The target is Desulfoferrodoxin ferrous iron-binding domain-containing protein, from bacteria: MTGSESIQTSRRKFLGISAKGFLLAIFLQIGFPLRAAASSPKDVLPAYDATARKLTVKIIHSSASPEFHYIEKVEIKKGGKTISATEYDNQPDRETFSYVYPIEAAPGDILEIKAICSILGSKTVKLTVTAS

The starting antibody Fv, its heavy (HC) and light (LC) chains each numbered sequentially: VH: EVQLQESGPSLVKPSQTLSLTCSVTGDSISSQSMSWIRKFPGNKLEYMGYIGNNGNTHYHPSLKSRISITRDTSKNQHYLQLSSVTTEDTATYYCANKNLQYWGEGTLVTVSA VL: DIVLTQSPATLSVTPGDSVSLSCRASQSVGIMLHWYQQKSHESPRLLIKYVKIRMSGIPSRFSGSGSGTDFTLSINSVETEDFGMYFCQQLLGSSVTFGGGTKLEIK

Computed backbone of the complex, before any changes:
């Protein structure tokens, strides 16, 4: 998968220099502008339920093609160590959806959640677990 | 290292149901999702449909009334059924993972009386 | 239905020539376009995804450009192993269609 691998407009106007590898771009005519922010999730909103020992991750990621443009991976780290890495091959909604993960965490733990787009871009957020 | 292999009959009579199996070795995610594609004489490719890792299916509109894509995850196998075939269904049939990076070798199916 | 029209249908060249293969969509597909190569007696091979992203192992002489409705696969200095069929594919929405292909053959 190409996901997080590090990644770049008018009718004849072109502004494209890809950084570190790549992209874009380009652009073009009525071309579709491709920006890292445009394909990255708009938001990743975690909430931890200490009683159920479950992390709910709400994701806001716009896609006209949920079967072919989606969040392909969600990685969860605790203390710098990956404790969950889940791959997907679609997303359930064109804009907003949630996934639930069984996660053991204690008050004060910092969870780092990264959602990776299938085309380009990602978003990482941190959650400090609190006492319930 | 995903490996995909199609199997099934090479000759089917008109009006019968074409049944193919795709056997998957390697990546377990690929064993849960699968696309079917066929290539007609004359090099025309048609995406037939897929089954996703959640079990949902999507089919080409022209095949929707005749196609069924299913799987048995305990056997790492996916199945294509195409009912009421005609000679126009003669093609090489491929299974592939959903993003079409890994393809089977293809199997020629001839529909002939 | 989104129709992809590839041109030319056949392109006859000598090894070392540089070529461009066209794919035009009947409506905008944004960047949801892939390119495939299929040599005789082989399965299709994904070359380039999302217009420009070369798959691992694909030589740098292959590149893609375009957006919206007009797309190009370029091969700089064709090598003998490049002869075969080339297909574009769109995957906008729940729709997946292939172009009719361009045959790249030795002159």
């Amino acid at each position: 998968m190409t996901g997080s691998e590090s990644i770049q407009t008018s009718r004849r106007k072109f502004l494209g220099i890809s950084a570190k590898g790549f992209l874009l771009a380009i652009f073009l005519q009525i071309g579709f502008p491709l920006r890292a922010a445009a394909s990255s999730p708009k938001d990743v909103l975690p909430a931890y339920d200490a009683t159920a020992r479950k992390l709910t991750v709400k994701i806001i990621h716009s896609s006209a093609s949920p079967e072919f443009h989606y969040i392909e991976k969600v990685e969860i780290k605790k203390g710098g160590k990956t404790i969950s890495a889940t791959e997907y091959d679609n997303q359930p909604d064109r804009e907003t959806f949630s996934y639930v993960y069984p996660i053991e965490a204690a008050p004060g733990d910092i969870l780092e959640i990264k959602a990776i787009c299938s085309i380009l871009g990602s978003k990482t957020v941190k959650l400090t677990v609190t006492a319930s | 290292e995903v490996q995909l292999q199609e199997s099934g009959p090479s000759l089917v009579k008109p009006s019968q149901t074409l049944s193919l199996t795709c056997s998957v070795t390697g990546d377990s995610i690929s064993s849960q999702s699968m696309s079917w594609i066929r290539k007609f004489p004359g090099n025309k490719l048609e995406y037939m449909g897929y089954i996703g890792n959640n079990g949902n299916t999507h089919y080409h509109p022209s095949l929707k009334s005749r196609i069924s894509i299913t799987r048995d995850t305990s056997k790492n196998q996916h199945y294509l059924q195409l009912s009421s075939v005609t000679t126009e269904d003669t093609a090489t049939y491929y299974c592939a993972n959903k993003n079409l990076q890994y393809w089977g070798e293809g199997t020629l199916v001839t529909v002939s009386a | 239905d989104i129709v992809l029209t590839q041109s030319p249908a056949t392109l006859s060249v000598t090894p070392g020539d540089s070529v461009s293969l066209s794919c035009r969509a009947s409506q905008s597909v944004g960047i949801m376009l892939h390119w495939y190569q299929q040599k005789s007696h082989e399965s299709p091979r994904l070359l380039i995804k999302y217009v420009k992203i070369r798959m691992s192992g694909i030589p740098s002489r292959f590149s893609g450009s375009g957006s919206g409705t007009d797309f190009t696969l370029s091969i700089n200095s064709v090598e003998t192993e490049d002869f075969g069929m080339y297909f574009c594919q769109q995957l906008l929405g729940s729709s997946v269609t292939f172009g009719g292909g361009t045959k790249l053959e030795i002159k």

All structures and binding outcomes here are computed, and none has been tested experimentally.

Problem 1. HC Y50 hydrogen-bonds to target E67 and packs against E67 and F68, while HC N53 makes a backbone hydrogen bond to target D89. Does HC Y50I with HC N53R lose or gain affinity?

Solution. It loses predicted affinity, and no reliable pose emerges. Isoleucine lacks tyrosine's hydroxyl and ring, but either mutation could be responsible.

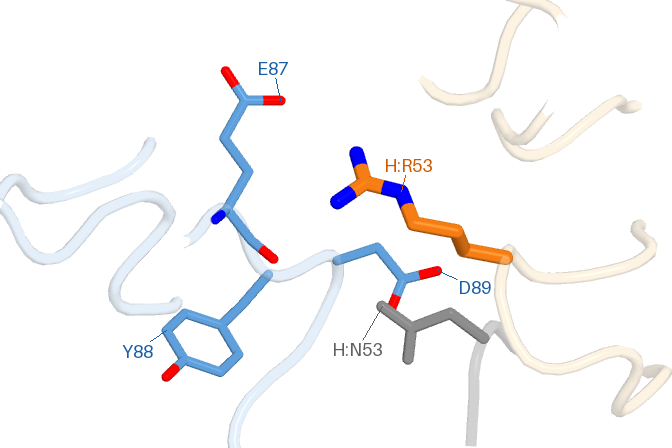
HC N53R near target E87, Y88 and D89, with the old side chain gray, the new orange and the target blue. Each close-up shows one of several predicted models, with close polar atoms joined by dashes; the text goes by what most predictions agree on, which may be fewer bonds.

Problem 2. LC Y50 bonds to target F68's backbone and touches I119; LC L91 packs against F68 and bonds to S65 through its backbone. Does binding get worse or better with LC Y50K and LC L91S?

Solution. Far worse, the prediction says, with the pose left uncertain. Together these polar replacements probably strip hydrophobic cover from F68 and I119.

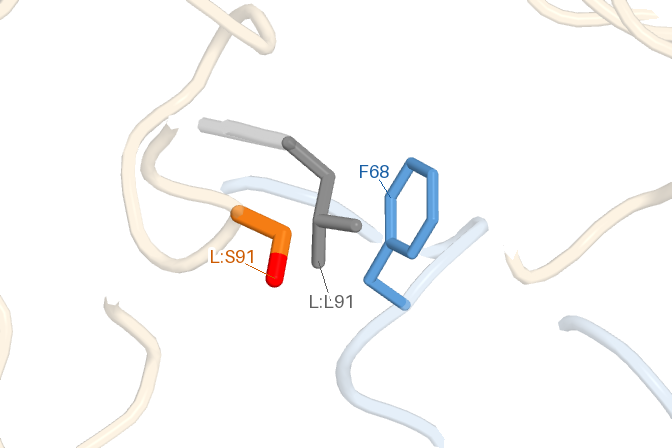
LC L91S beside target F68.

Problem 3. HC N53 rests against target D89, and LC K52 has no steady partner. With HC N53H and LC K52M, would binding suffer?

Solution. No, it is expected to hold steady. In a shifted pose, histidine adds a hydrogen bond to D89 and methionine meets target R35, without evident benefit.

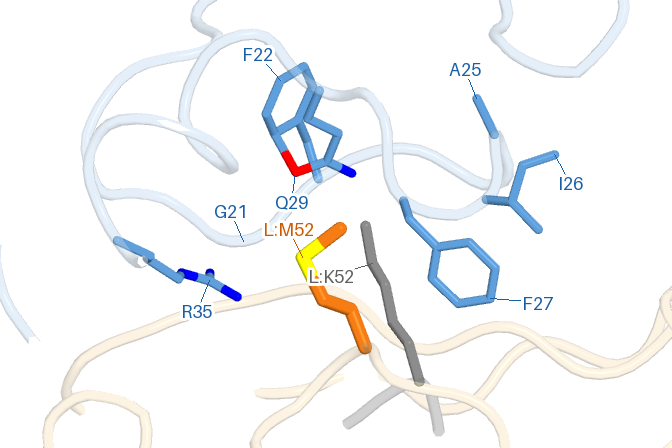
LC K52M with target residues including F22, I26 and R35.

Problem 4. HC Y50, in CDR-H2, contacts target E67 and F68. How does HC Y50E alone compare with the incumbent, the best design so far?

Solution. It probably underperforms by a wide margin, and cannot be placed reliably. The likely cause is losing the ring while setting a negative charge beside E67.

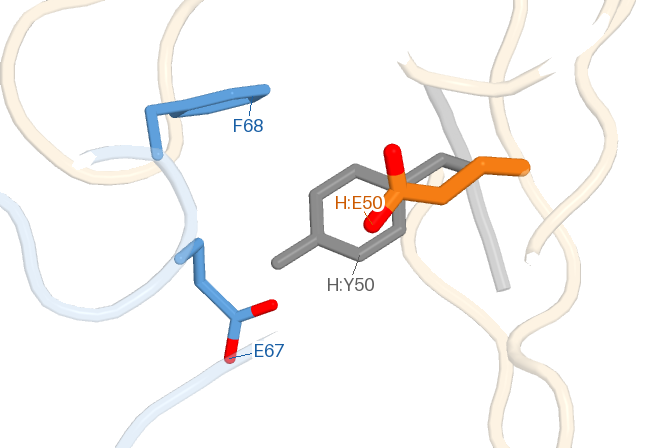
HC Y50E beside target E67 and F68.

Problem 5. HC G52, also in CDR-H2, only grazes target D89. Is affinity lost or gained with HC G52R?

Solution. Predicted affinity rises, making this the incumbent. Arginine forms a salt bridge with E67, plausibly supplying a charge this acidic patch favors. The pose shifts: HC N99 bonds to target Y70, while HC N53 loses its backbone bond to D89.

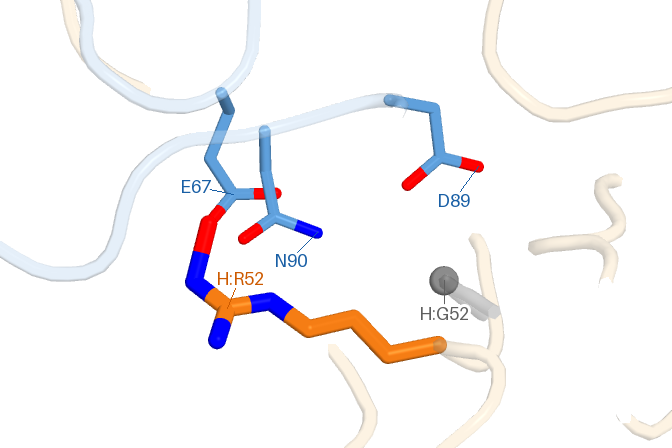
HC G52R among target E67, D89 and N90.

Problem 6. In CDR-L3, LC L91 packs against target F68, and LC G93's backbone bonds to S65. Is binding worse or better with LC L91R and LC G93S?

Solution. Worse, most likely. The pose moves, and arginine still reaches F68, but the S65 bond passes to LC L92. The loop may prefer a nonpolar residue at 91, a flexible glycine at 93, or both.

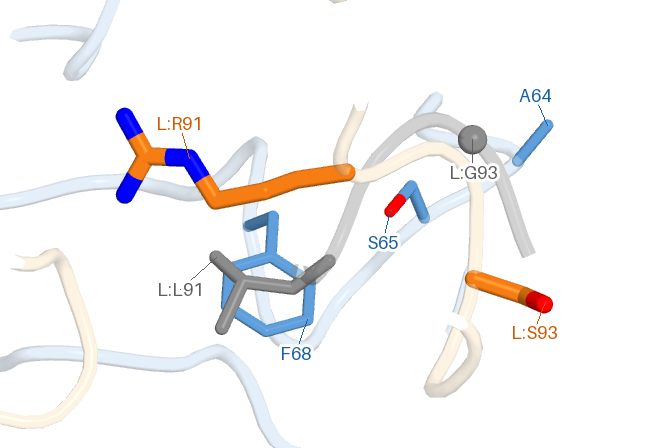
LC L91R and LC G93S near target A64, S65 and F68.

Problem 7. HC K98, in CDR-H3, bonds to the backbones of target E67 and D89 and forms a salt bridge with E67. Would HC K98V hurt binding?

Solution. Yes, binding is predicted to suffer. Valine packs against F68 in an altered pose, but presumably cannot make up for lysine's charge and hydrogen bonds.

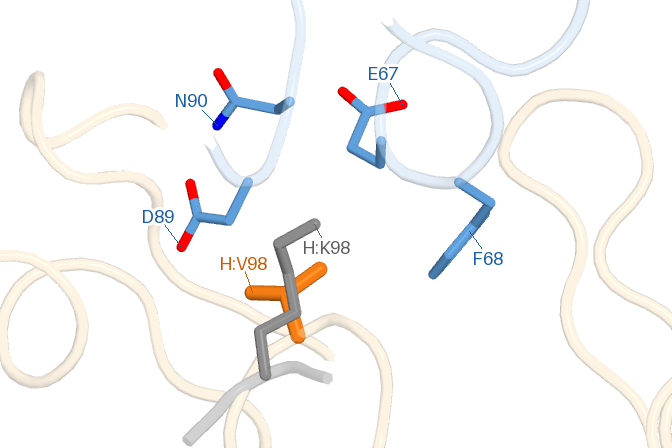
HC K98V among target E67, F68, D89 and N90.

Problem 8. Neither HC N53 nor LC K52 holds a steady contact in the incumbent. How do HC N53M and LC K52S affect it?

Solution. The variant probably outperforms it, and both mutations carry forward. Methionine packs against D89 and restores the backbone bond, while serine bonds to target R35, where lysine may have been repelled. HC R52 trades its E67 salt bridge for one with D89 and bonds to N90. Neither mutation can claim sole credit.

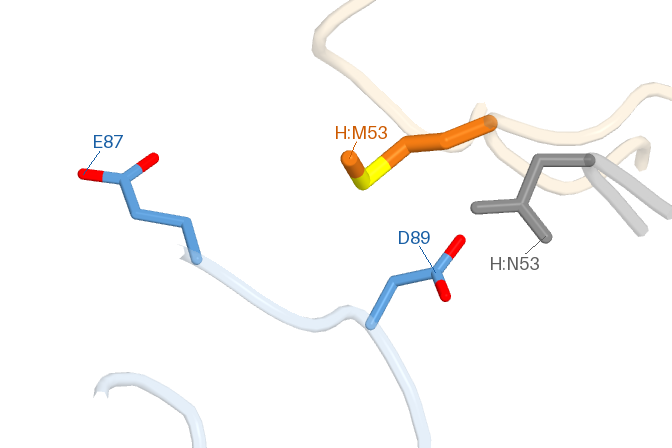
HC N53M near target E87 and D89.

Problem 9. HC R52 engages target D89 and N90, while LC L92 brushes A64 and S65. Do HC R52Y and LC L92D lose or gain affinity?

Solution. The predicted loss is large. In a new pose, tyrosine bonds to E67 and aspartate scarcely reaches the target. Losing the salt bridge is a plausible cause, though the added acid may contribute.

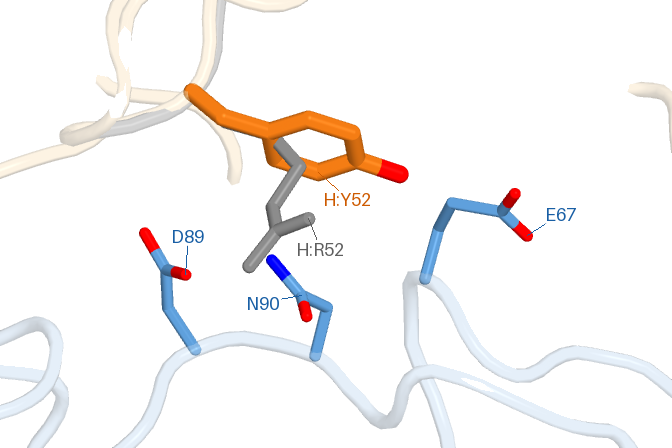
HC R52Y near target E67, D89 and N90, with the old binder overlaid on the new pose.

Problem 10. HC S33, in CDR-H1, hydrogen-bonds to target D89, which also pairs with HC R52. Does binding worsen or improve with HC S33E and HC R52N?

Solution. It most likely worsens. Asparagine bonds to E67, but D89 loses a positive partner and gains a negative neighbor, which probably repels it.

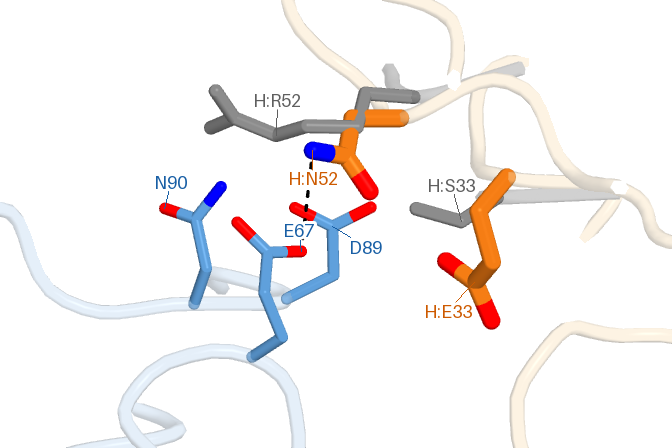
HC S33E and HC R52N near target E67, D89 and N90, with the old binder overlaid.

Problem 11. LC L92 lies lightly against target A64 and S65. Would binding suffer with LC L92R?

Solution. No, it should hold steady in the model. The pose shifts and arginine merely skims S65, apparently finding no use for its charge.

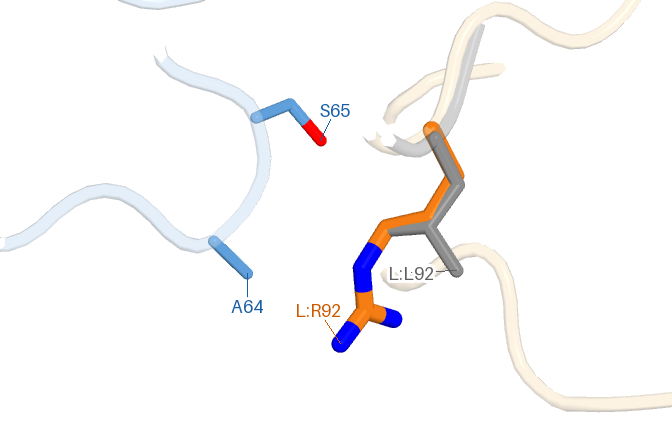
LC L92R near target A64 and S65, with the old binder overlaid.

Problem 12. HC R52 holds target D89 and N90, and LC V96 packs against F68. How does HC R52Q with LC V96I measure up?

Solution. It probably underperforms the incumbent. Isoleucine keeps the F68 contact and glutamine bonds to E67, but the shifted pose loses the backbone bonds of HC M53 and LC G93. The missing charge is again a suspect, though not isolated.

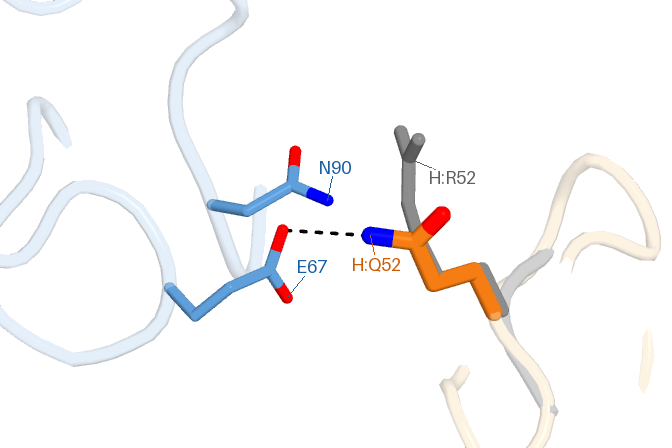
HC R52Q near target E67 and N90, with the old binder overlaid.

Problem 13. HC M53 packs against target D89 and bonds to it through the backbone. Does HC M53K lose or gain affinity?

Solution. It loses computed affinity. Lysine bonds instead to target E87's backbone, and HC R52 swings from D89 to E67. Methionine seems to support an arrangement that extra positive charge disrupts.

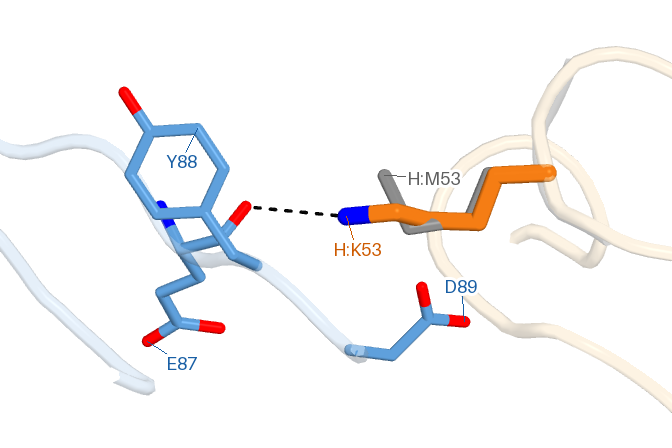
HC M53K near target E87, Y88 and D89, with the old binder overlaid.

Problem 14. LC I53, in CDR-L2, only just reaches target I119 and L120. Is binding worse or better with LC I53M?

Solution. Most likely neither. Methionine's contact is equally faint, suggesting this position contributes little.

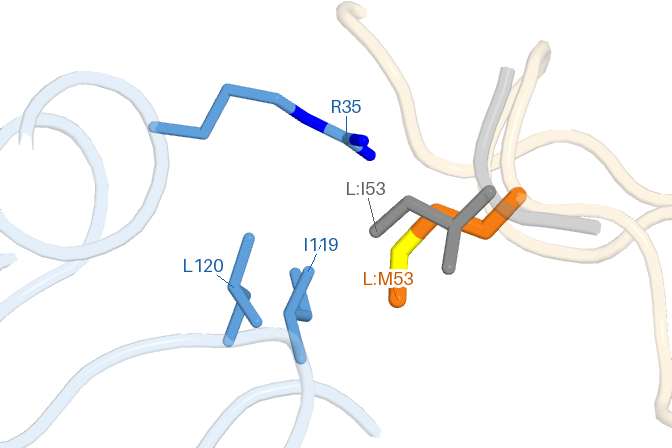
LC I53M near target R35, I119 and L120.

Problem 15. HC Y50 bonds to target E67 and packs against F68; LC L92 grazes A64 and S65. Would HC Y50W with LC L92T weaken binding?

Solution. Yes, that is the prediction. Tryptophan packs against both residues but loses the hydrogen bond, and threonine makes little contact. As the pose moves, HC R52 leaves D89 for E67. A ring alone may not suffice at HC 50, though threonine could share the blame.

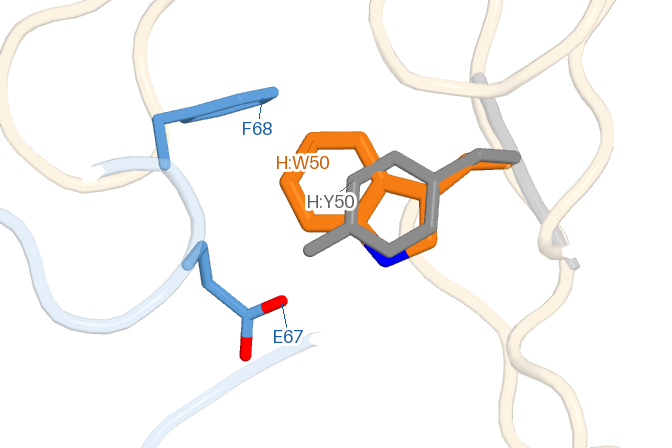
HC Y50W beside target E67 and F68, with the old binder overlaid.

Problem 16. LC G30, in CDR-L1, has no steady contact, and LC L92 has only a faint one with target A64 and S65. How do LC G30E and LC L92F fare?

Solution. They probably outperform the incumbent, and both are kept. Phenylalanine packs against A64, which glutamate only brushes. LC M32 gains I119, while LC L91 loses its S65 bond. Better nonpolar packing may explain the gain, but the two mutations are not tested separately.

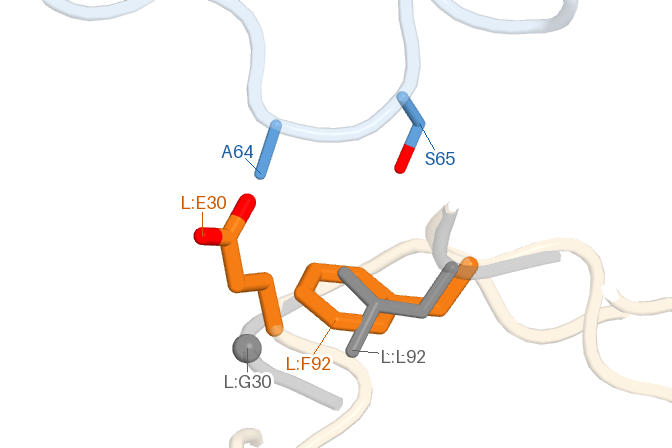
LC G30E and LC L92F near target A64 and S65.

Problem 17. HC Q101, in CDR-H3, lacks a steady partner, and LC S94 skims target F68. Do HC Q101Y and LC S94Q lose or gain affinity?

Solution. Neither gain nor loss is predicted. Tyrosine bonds to target S118's backbone and glutamine still only skims F68; the contacts do not explain why the extra bond brings nothing.

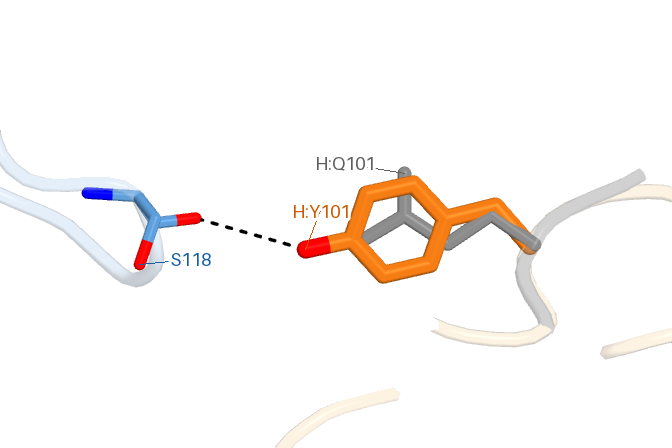
HC Q101Y near target S118, with the old binder overlaid.

The best design comes from trial 16 and carries HC G52R, HC N53M, LC G30E, LC K52S and LC L92F. It has a confidently modelled interface and is predicted to bind far better than the start: VH: EVQLQESGPSLVKPSQTLSLTCSVTGDSISSQSMSWIRKFPGNKLEYMGYIRMNGNTHYHPSLKSRISITRDTSKNQHYLQLSSVTTEDTATYYCANKNLQYWGEGTLVTVSA VL: DIVLTQSPATLSVTPGDSVSLSCRASQSVEIMLHWYQQKSHESPRLLIKYVSIRMSGIPSRFSGSGSGTDFTLSINSVETEDFGMYFCQQLFGSSVTFGGGTKLEIK

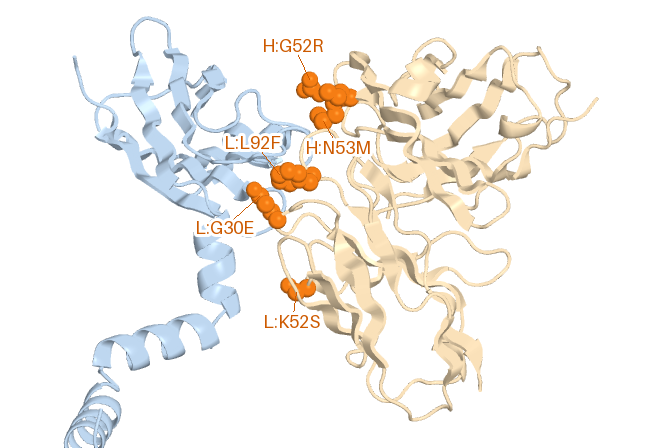
The final complex, with the target pale blue, the binder pale orange and mutated side chains as orange spheres.

So what does this target want? Around its acidic E67 and D89, the predictions favor well-placed positive charges at HC R52 and HC K98, a hydrogen-bonding ring at HC Y50, and uncharged neighbors at HC S33 and HC M53. Over target F68, I119 and A64, they favor nonpolar or aromatic cover from LC I31, M32, Y50, L91, V96 and F92. LC G93 supplies a backbone bond to target S65, and the small, polar LC S52 meets target R35.

The predictions argue against acids beside E67 or D89, lysine at HC 53, giving up the charge at HC 52 or 98, and polar replacements in the cover over F68. Several of these preferences rest on paired mutations and remain tentative.